# Fitting a minibinder to a MoaD/ThiS family protein

The site on this MoaD/ThiS family protein mixes hydrophobic strand residues, charged side chains and a glycine-rich tail that offers little besides backbone. A binder has to cover the greasy parts while finding partners for the polar groups it takes out of water.

Target sequence: MRVKVSMVGLLEGVLPAGKDVIEAESMTVGGVLDTLVMRYGSIAADKLRDGTDLREGLSLLVNGRNVLSLPDKFQTKLEDGDEIVITVRVSGG

Starting minibinder, 78 residues: SRFPGRTVTRATLYPDEDGSGDWILRIEFLPDDAEDPEFANRQYLVSDADARERFRRLIEAGDYDGVLRLFDELLARQ

The predicted pose of the binder on its target:
Amino acid sequence: MRVKVSMVGLLEGVLPAGKDVIEAESMTVGGVLDTLVMRYGSIAADKLRDGTDLREGLSLLVNGRNVLSLPDKFQTKLEDGDEIVITVRVSGG
Amino acid sequence: SRFPGRTVTRATLYPDEDGSGDWILRIEFLPDDAEDPEFANRQYLVSDADARERFRRLIEAGDYDGVLRLFDELLARQ
């Protein structure tokens, strides 16, 4: 199973070129975050999380849908080719 | 510019369904030769009505260069 991850804006320093691919037999959305922290260390942990939660001000989209709108939220099981986007809000003022 | 020389093939704006009132701007790019096509798209949250309306007008007009310019403008404020 292959899951694409992208990060943008203030998060560019977490991933090389703002993107990564995670391969595993089975993985949840929470598992993706755990894997990123394992790969990239305390910089990833500090920028992505506040304790066990996604850091305030960030949003995580699963195939274009906010993880918080999904029934299983961070326990949502991912499928091959799924896309995770971790992004920020853009404001016009 | 965050996307110098890139071609936008589609831009869409749709509501975020999490109850926040935010909208999602999805920008689809023509992949360049060195890029994995699966990473050629971007998605951002749009958090206010003024930004949403500005993007909406540009998308409706098919002004994709305008979408990228507006995006660069708004991101620079963050």

All structures and outcomes here are computed, and none has been checked by experiment. Each variant is compared with the parent, the best design so far, and its replacements carry forward only if it becomes the new parent.

## The binder's third strand and outlying loop

The first variant combines Q43E and L74F. Binder Q43, in the third strand, lies against target L61 and V85 and hydrogen-bonds through its backbone to T87, while binder L74, in the second helix, touches target V90. The binder bearing both is predicted to underperform the parent. It has no reliable modelled placement, so the cause is unclear, though a charge beside hydrophobic residues could be costly.

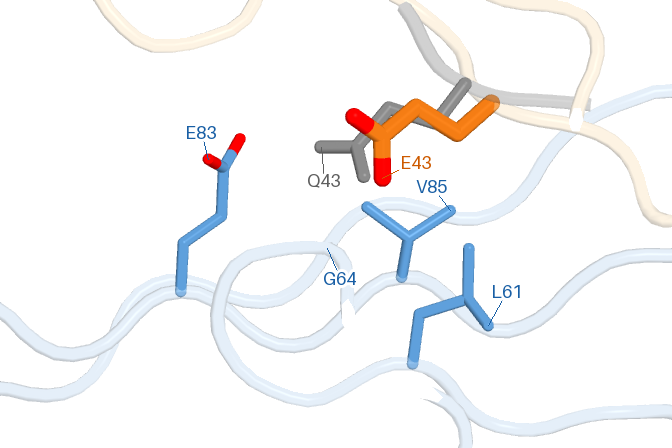
Q43E is shown near target L61, G64, E83 and V85, with the old side chain gray, the new one orange and target residues blue. The close-ups each come from a single predicted structure, whose polar contacts are dashed; the text counts only contacts that most of the models share.

R6Q changes a binder loop residue with no lasting target contact. In the prediction, it seems not to matter for binding. The glutamine also stays unengaged, and contacts gained elsewhere bring no clear advantage.

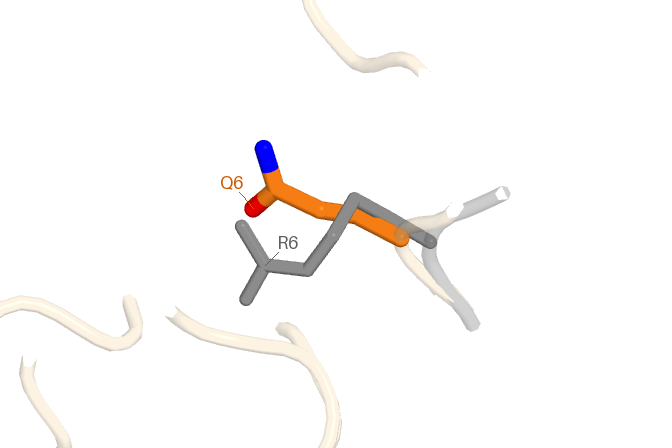
R6Q is shown with no target residue near enough to draw.

## The target's tail and G64 loop

D48G removes a binder loop aspartate that rests against target S91 and hydrogen-bonds to the G92 backbone. Of parent and variant, the better predicted binder is the variant, by far, and it becomes the parent. The glycine only grazes target G92 and G93, but binder S47 gains a hydrogen bond to target R89, and binder D18 reaches target L68 and S69. In this pose, a small, flexible residue may let its neighbours settle.

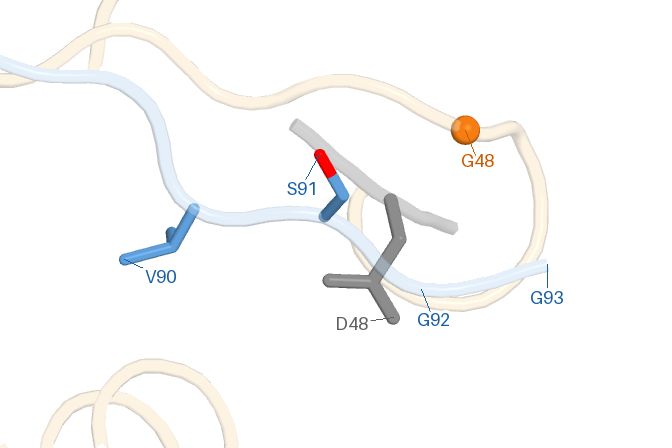
D48G is shown beside target V90, S91, G92 and G93.

Next come R2L and Y14R. Binder R2, in a loop, touches target G9, and binder Y14, in the first strand, leans on target G64 and hydrogen-bonds to its backbone. Modelled with the target, this variant is seemingly no different as a binder. The leucine loses touch and the bond from binder S47 to target R89 goes, but the new arginine keeps both G64 interactions, suggesting that it can stand in for tyrosine.

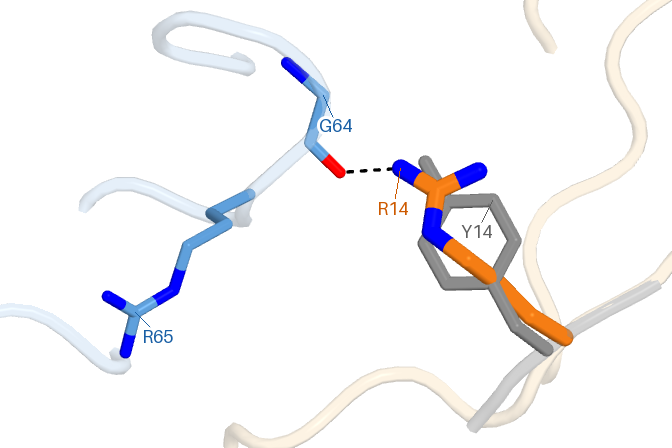
Y14R is shown beside target G64 and R65.

Consider Y14H with F39S, replacing that same tyrosine and a binder loop phenylalanine lying against target K4 and K19. The pair greatly worsens predicted binding. Histidine makes no steady contact, serine hydrogen-bonds to target K19, and binder D18 loses its hydrogen bond to target N66. Histidine's shorter reach or the lost packing could be responsible.

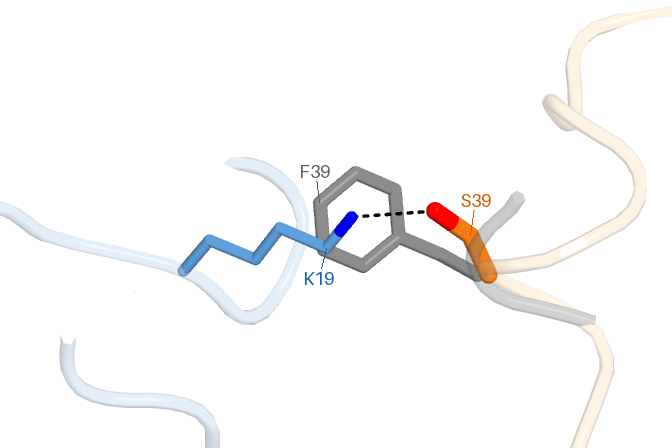
F39S is shown near target K19, with the old binder laid onto the new pose.

Y14R returns opposite target G64, now with L75V, which shortens a second-helix leucine touching target V90. The computed interaction benefits, and both replacements join the parent. Arginine again holds G64, while valine only brushes V90. Binder R26 and R42 gain salt bridges to target E83 and E12, respectively. The smaller side chain may permit a better overall fit, but neither replacement is tested alone.

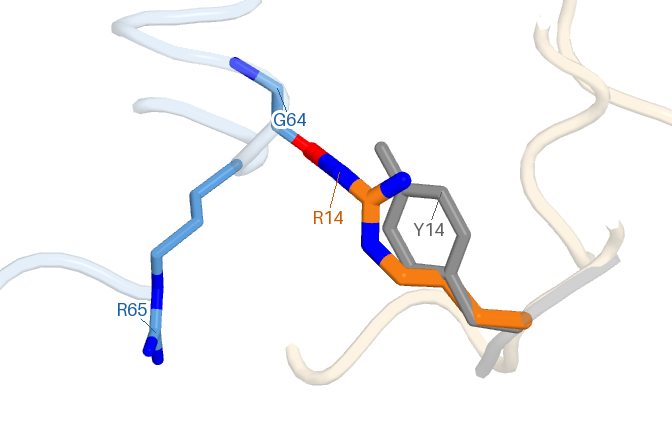
Y14R is shown with target G64 and R65.

## The charged flanks

I24H alters a second-strand residue that touches target L61, and E38L removes a loop glutamate that lies along target K4 and forms a salt bridge with it. The binder bearing both is predicted to fall far short of the parent. No dependable pose emerges. Making a hydrophobic contact polar and deleting a charge pair are both plausible causes.

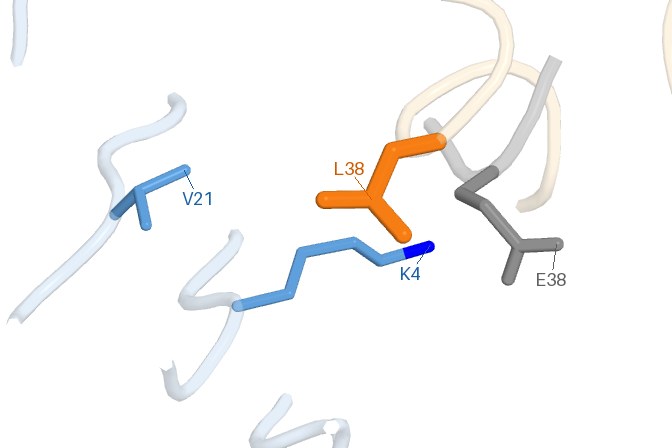
E38L is shown near target K4 and V21.

F39I, alone, replaces the ring that now spans target K4, S6, K19 and V21. It seems to hurt predicted binding severely. The complex cannot be modelled with confidence. Hydrophobicity is apparently not enough here, and isoleucine's branch near the backbone may suit this loop poorly.

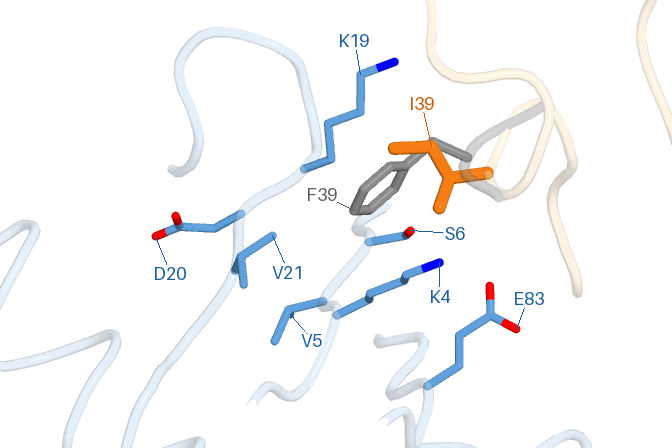
F39I is shown among target K4, S6, K19, V21 and their neighbours.

E17Q neutralizes a binder loop glutamate that forms a salt bridge with target R65. Of the two designs, the parent is expected to bind better. Glutamine merely skims target S69. Since the side chains are similar in size, the lost charge is the likely reason.

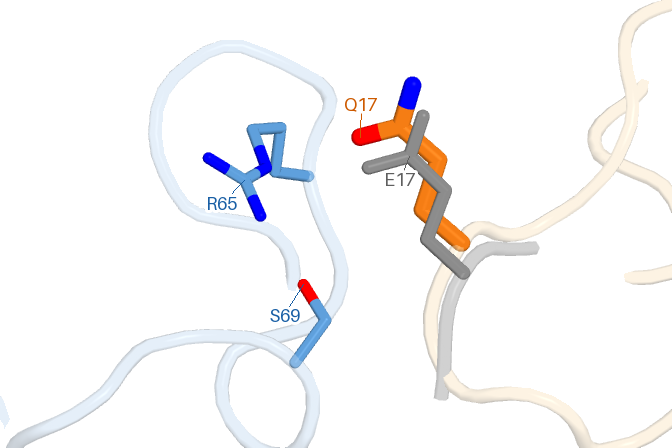
E17Q is shown near target R65 and S69.

## Along the tail and the N66 loop

S47V and D50S both face the target's tail. Binder S47, in the third strand, touches target R89, hydrogen-bonds to S91 and pairs backbones with V90 and G92. Binder D50, in the first helix, just reaches target G92. Modelled in complex, the variant is seemingly a stronger binder, and it becomes the parent.

The pose shifts, with valine against target V90 and the new serine hydrogen-bonded to the G92 backbone. Binder E35 gains a salt bridge to target K19, and binder R42 takes over from R26 at target E83. A hydrophobic strand residue and a small hydrogen-bond donor plausibly suit the tail, though their contributions cannot be separated.

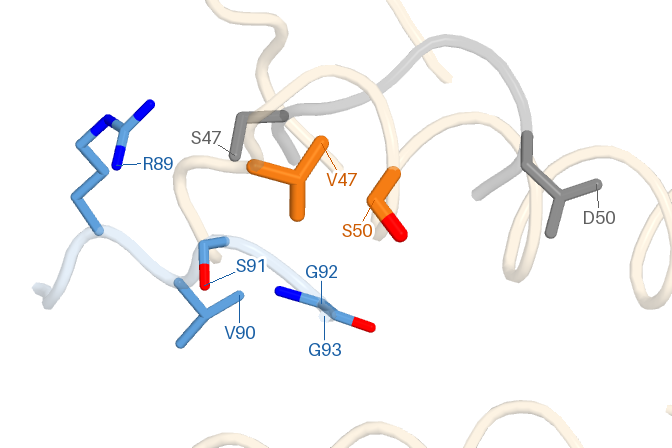
S47V and D50S are shown along target R89, V90, S91, G92 and G93.

Consider D16A, which trims a binder loop aspartate that touches and hydrogen-bonds to target N66. It worsens modelled binding. Alanine finds no steady partner, and the salt bridge from binder E17 to target R65 also disappears, suggesting that the aspartate helps position its loop.

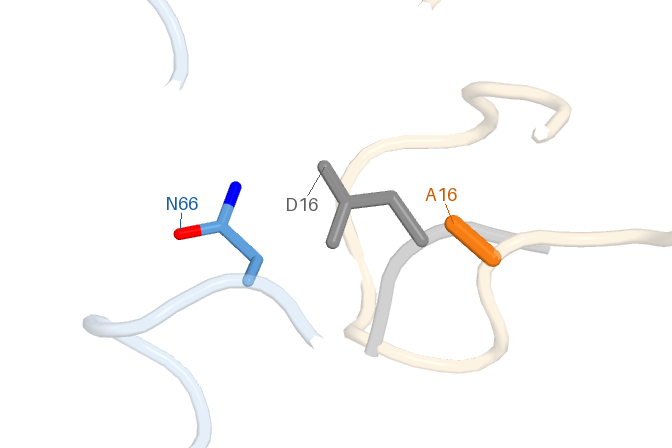
D16A is shown beside target N66.

E35D shortens the binder loop acid paired with target K19, while L45Y enlarges a third-strand leucine touching target V88 and V90. The predicted interaction suffers. Aspartate loses the salt bridge. Tyrosine adds contacts with target V8 and L10, but binder V47 and G48 lose their hold on target V90. Either the shorter acid or a ring that displaces the strand could explain the result.

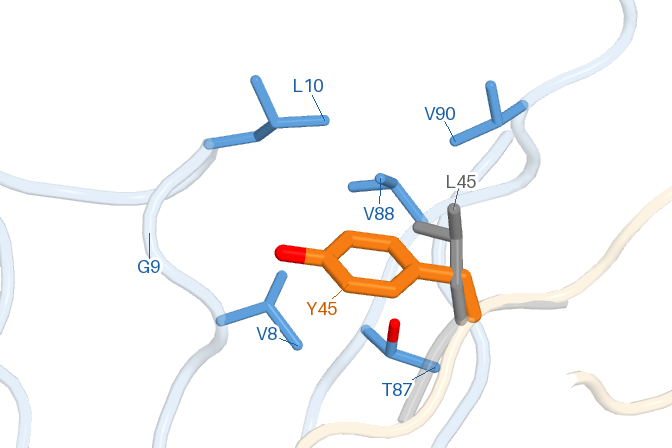
L45Y is shown among target V8, G9, L10, T87, V88 and V90.

A40S changes a loop alanine that grazes target E83, and G48D restores aspartate where glycine pairs backbones with target V90. The binder bearing both performs like the parent in the model. Serine hydrogen-bonds to E83, and aspartate keeps the backbone pairing while bonding to target S91 and G92. Binder A51 and L74 lose tail contacts, perhaps offsetting these gains. Glycine's earlier advantage may have depended on the earlier pose.

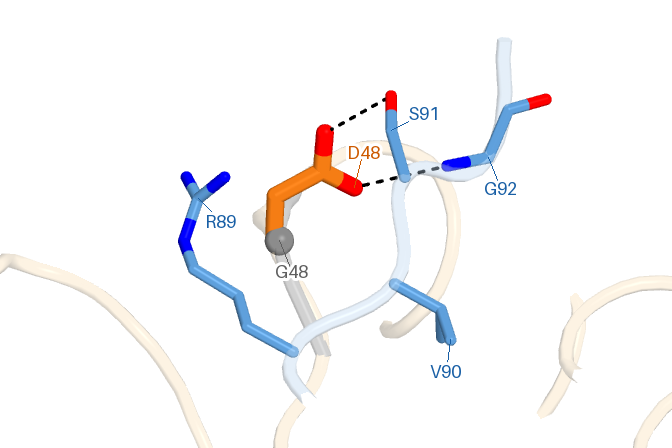
G48D is shown beside target R89, V90, S91 and G92.

## The target's sheet and its edges

Q43V replaces a binder glutamine now only brushing target V8 and V85, and F71W enlarges a second-helix ring resting on V8. Together they seem not to matter for predicted binding. Valine makes no lasting contact and tryptophan still meets V8, so the added bulk apparently buys little.

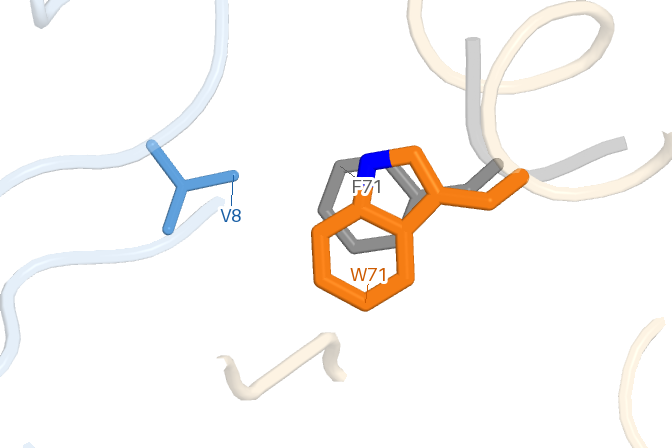
F71W is shown beside target V8.

D18Q comes with V46L. Binder D18 hydrogen-bonds to target N66 and touches L68, while binder V46, in the third strand, pairs backbones with target V88 and V90 and touches R89. Of parent and variant, the better predicted binder is the parent. Leucine preserves the strand contacts, whereas glutamine touches target N66, L68 and S69 without the hydrogen bond. That loss is a plausible cause, though binder E38 also loses its backbone bond to target K4.

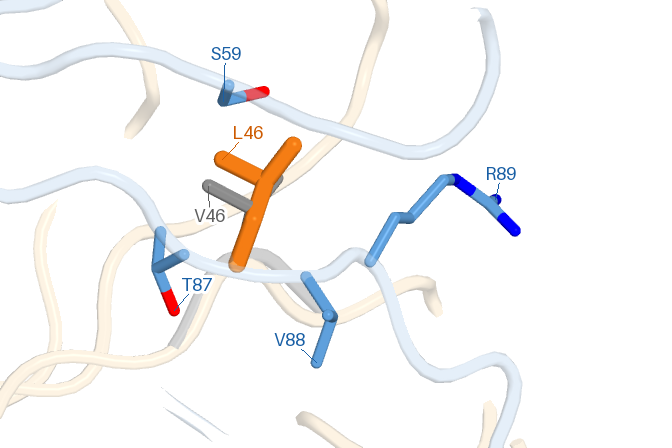
V46L is shown near target S59, T87, V88 and R89.

F39D replaces the ring covering target K4, K19, D20 and V21, and R54L removes a first-helix arginine bonded to the target G92 backbone. The modelled variant binds seemingly no differently. Leucine scarcely reaches G92, and aspartate forms a salt bridge with target K19 as binder E35 loses its own. Charge pairing may compensate for the missing ring.

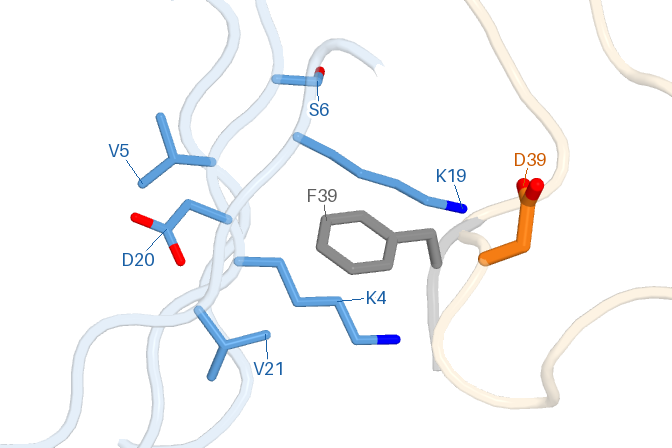
F39D is shown among target K4, V5, S6, K19, D20 and V21.

Consider Y44L, in the third strand, where tyrosine covers target L61, G64 and V85 and hydrogen-bonds through its backbone to T87. It worsens computed binding. Leucine keeps all of these except G64, and binder E38 loses its backbone bond to target K4. The ring's longer reach probably matters.

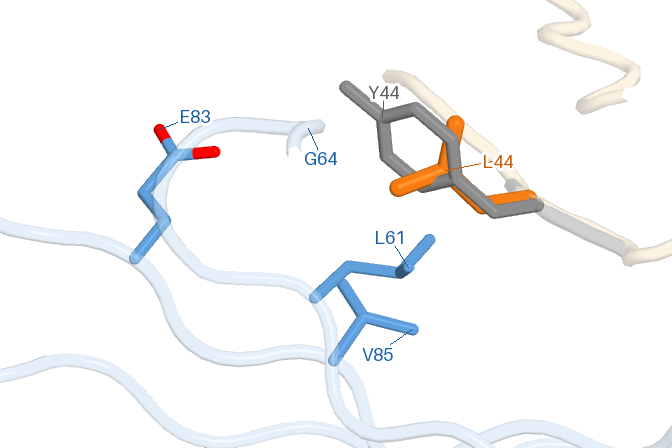
Y44L is shown near target L61, G64, E83 and V85.

## The whole interface

The best design carries Y14R, S47V, D48G, D50S and L75V. Its interface is modelled with confidence, and it is predicted to bind far better than the start.

Final sequence: SRFPGRTVTRATLRPDEDGSGDWILRIEFLPDDAEDPEFANRQYLVVGASARERFRRLIEAGDYDGVLRLFDELVARQ

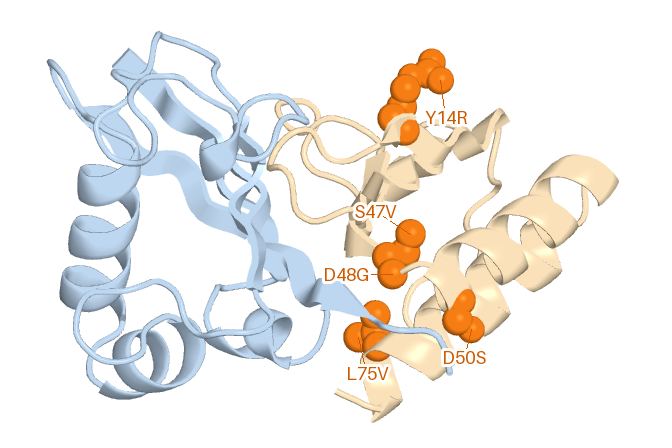
The final complex is shown with the target pale blue, the binder pale orange and side chains that differ from the start as orange spheres.

The predictions favor a binder whose third strand pairs backbones with target V88 and V90. Binder Y44 supplies an aromatic ring over target L61, G64 and V85, and positions 45 to 47 supply modest hydrophobic side chains. Small residues at binder positions 48 and 50 suit the tail, although aspartate at 48 is tolerated alongside A40S in the shifted pose.

Around this core, they favor binder acids D16, D18 and E17 facing target N66 and R65, and a long hydrogen-bond donor at binder position 14 reaching target G64. Binder position 39 accepts phenylalanine or, alongside R54L, aspartate. Paired replacements give weaker support for keeping binder I24 hydrophobic, E35 and E38 as glutamates, and a small valine at 75.

The binder changes they discourage are neutralizing the acidic loop, putting isoleucine at 39 and shortening Y44, along with, less certainly, serine at 39, an acid at 43 or a bulky ring at 45.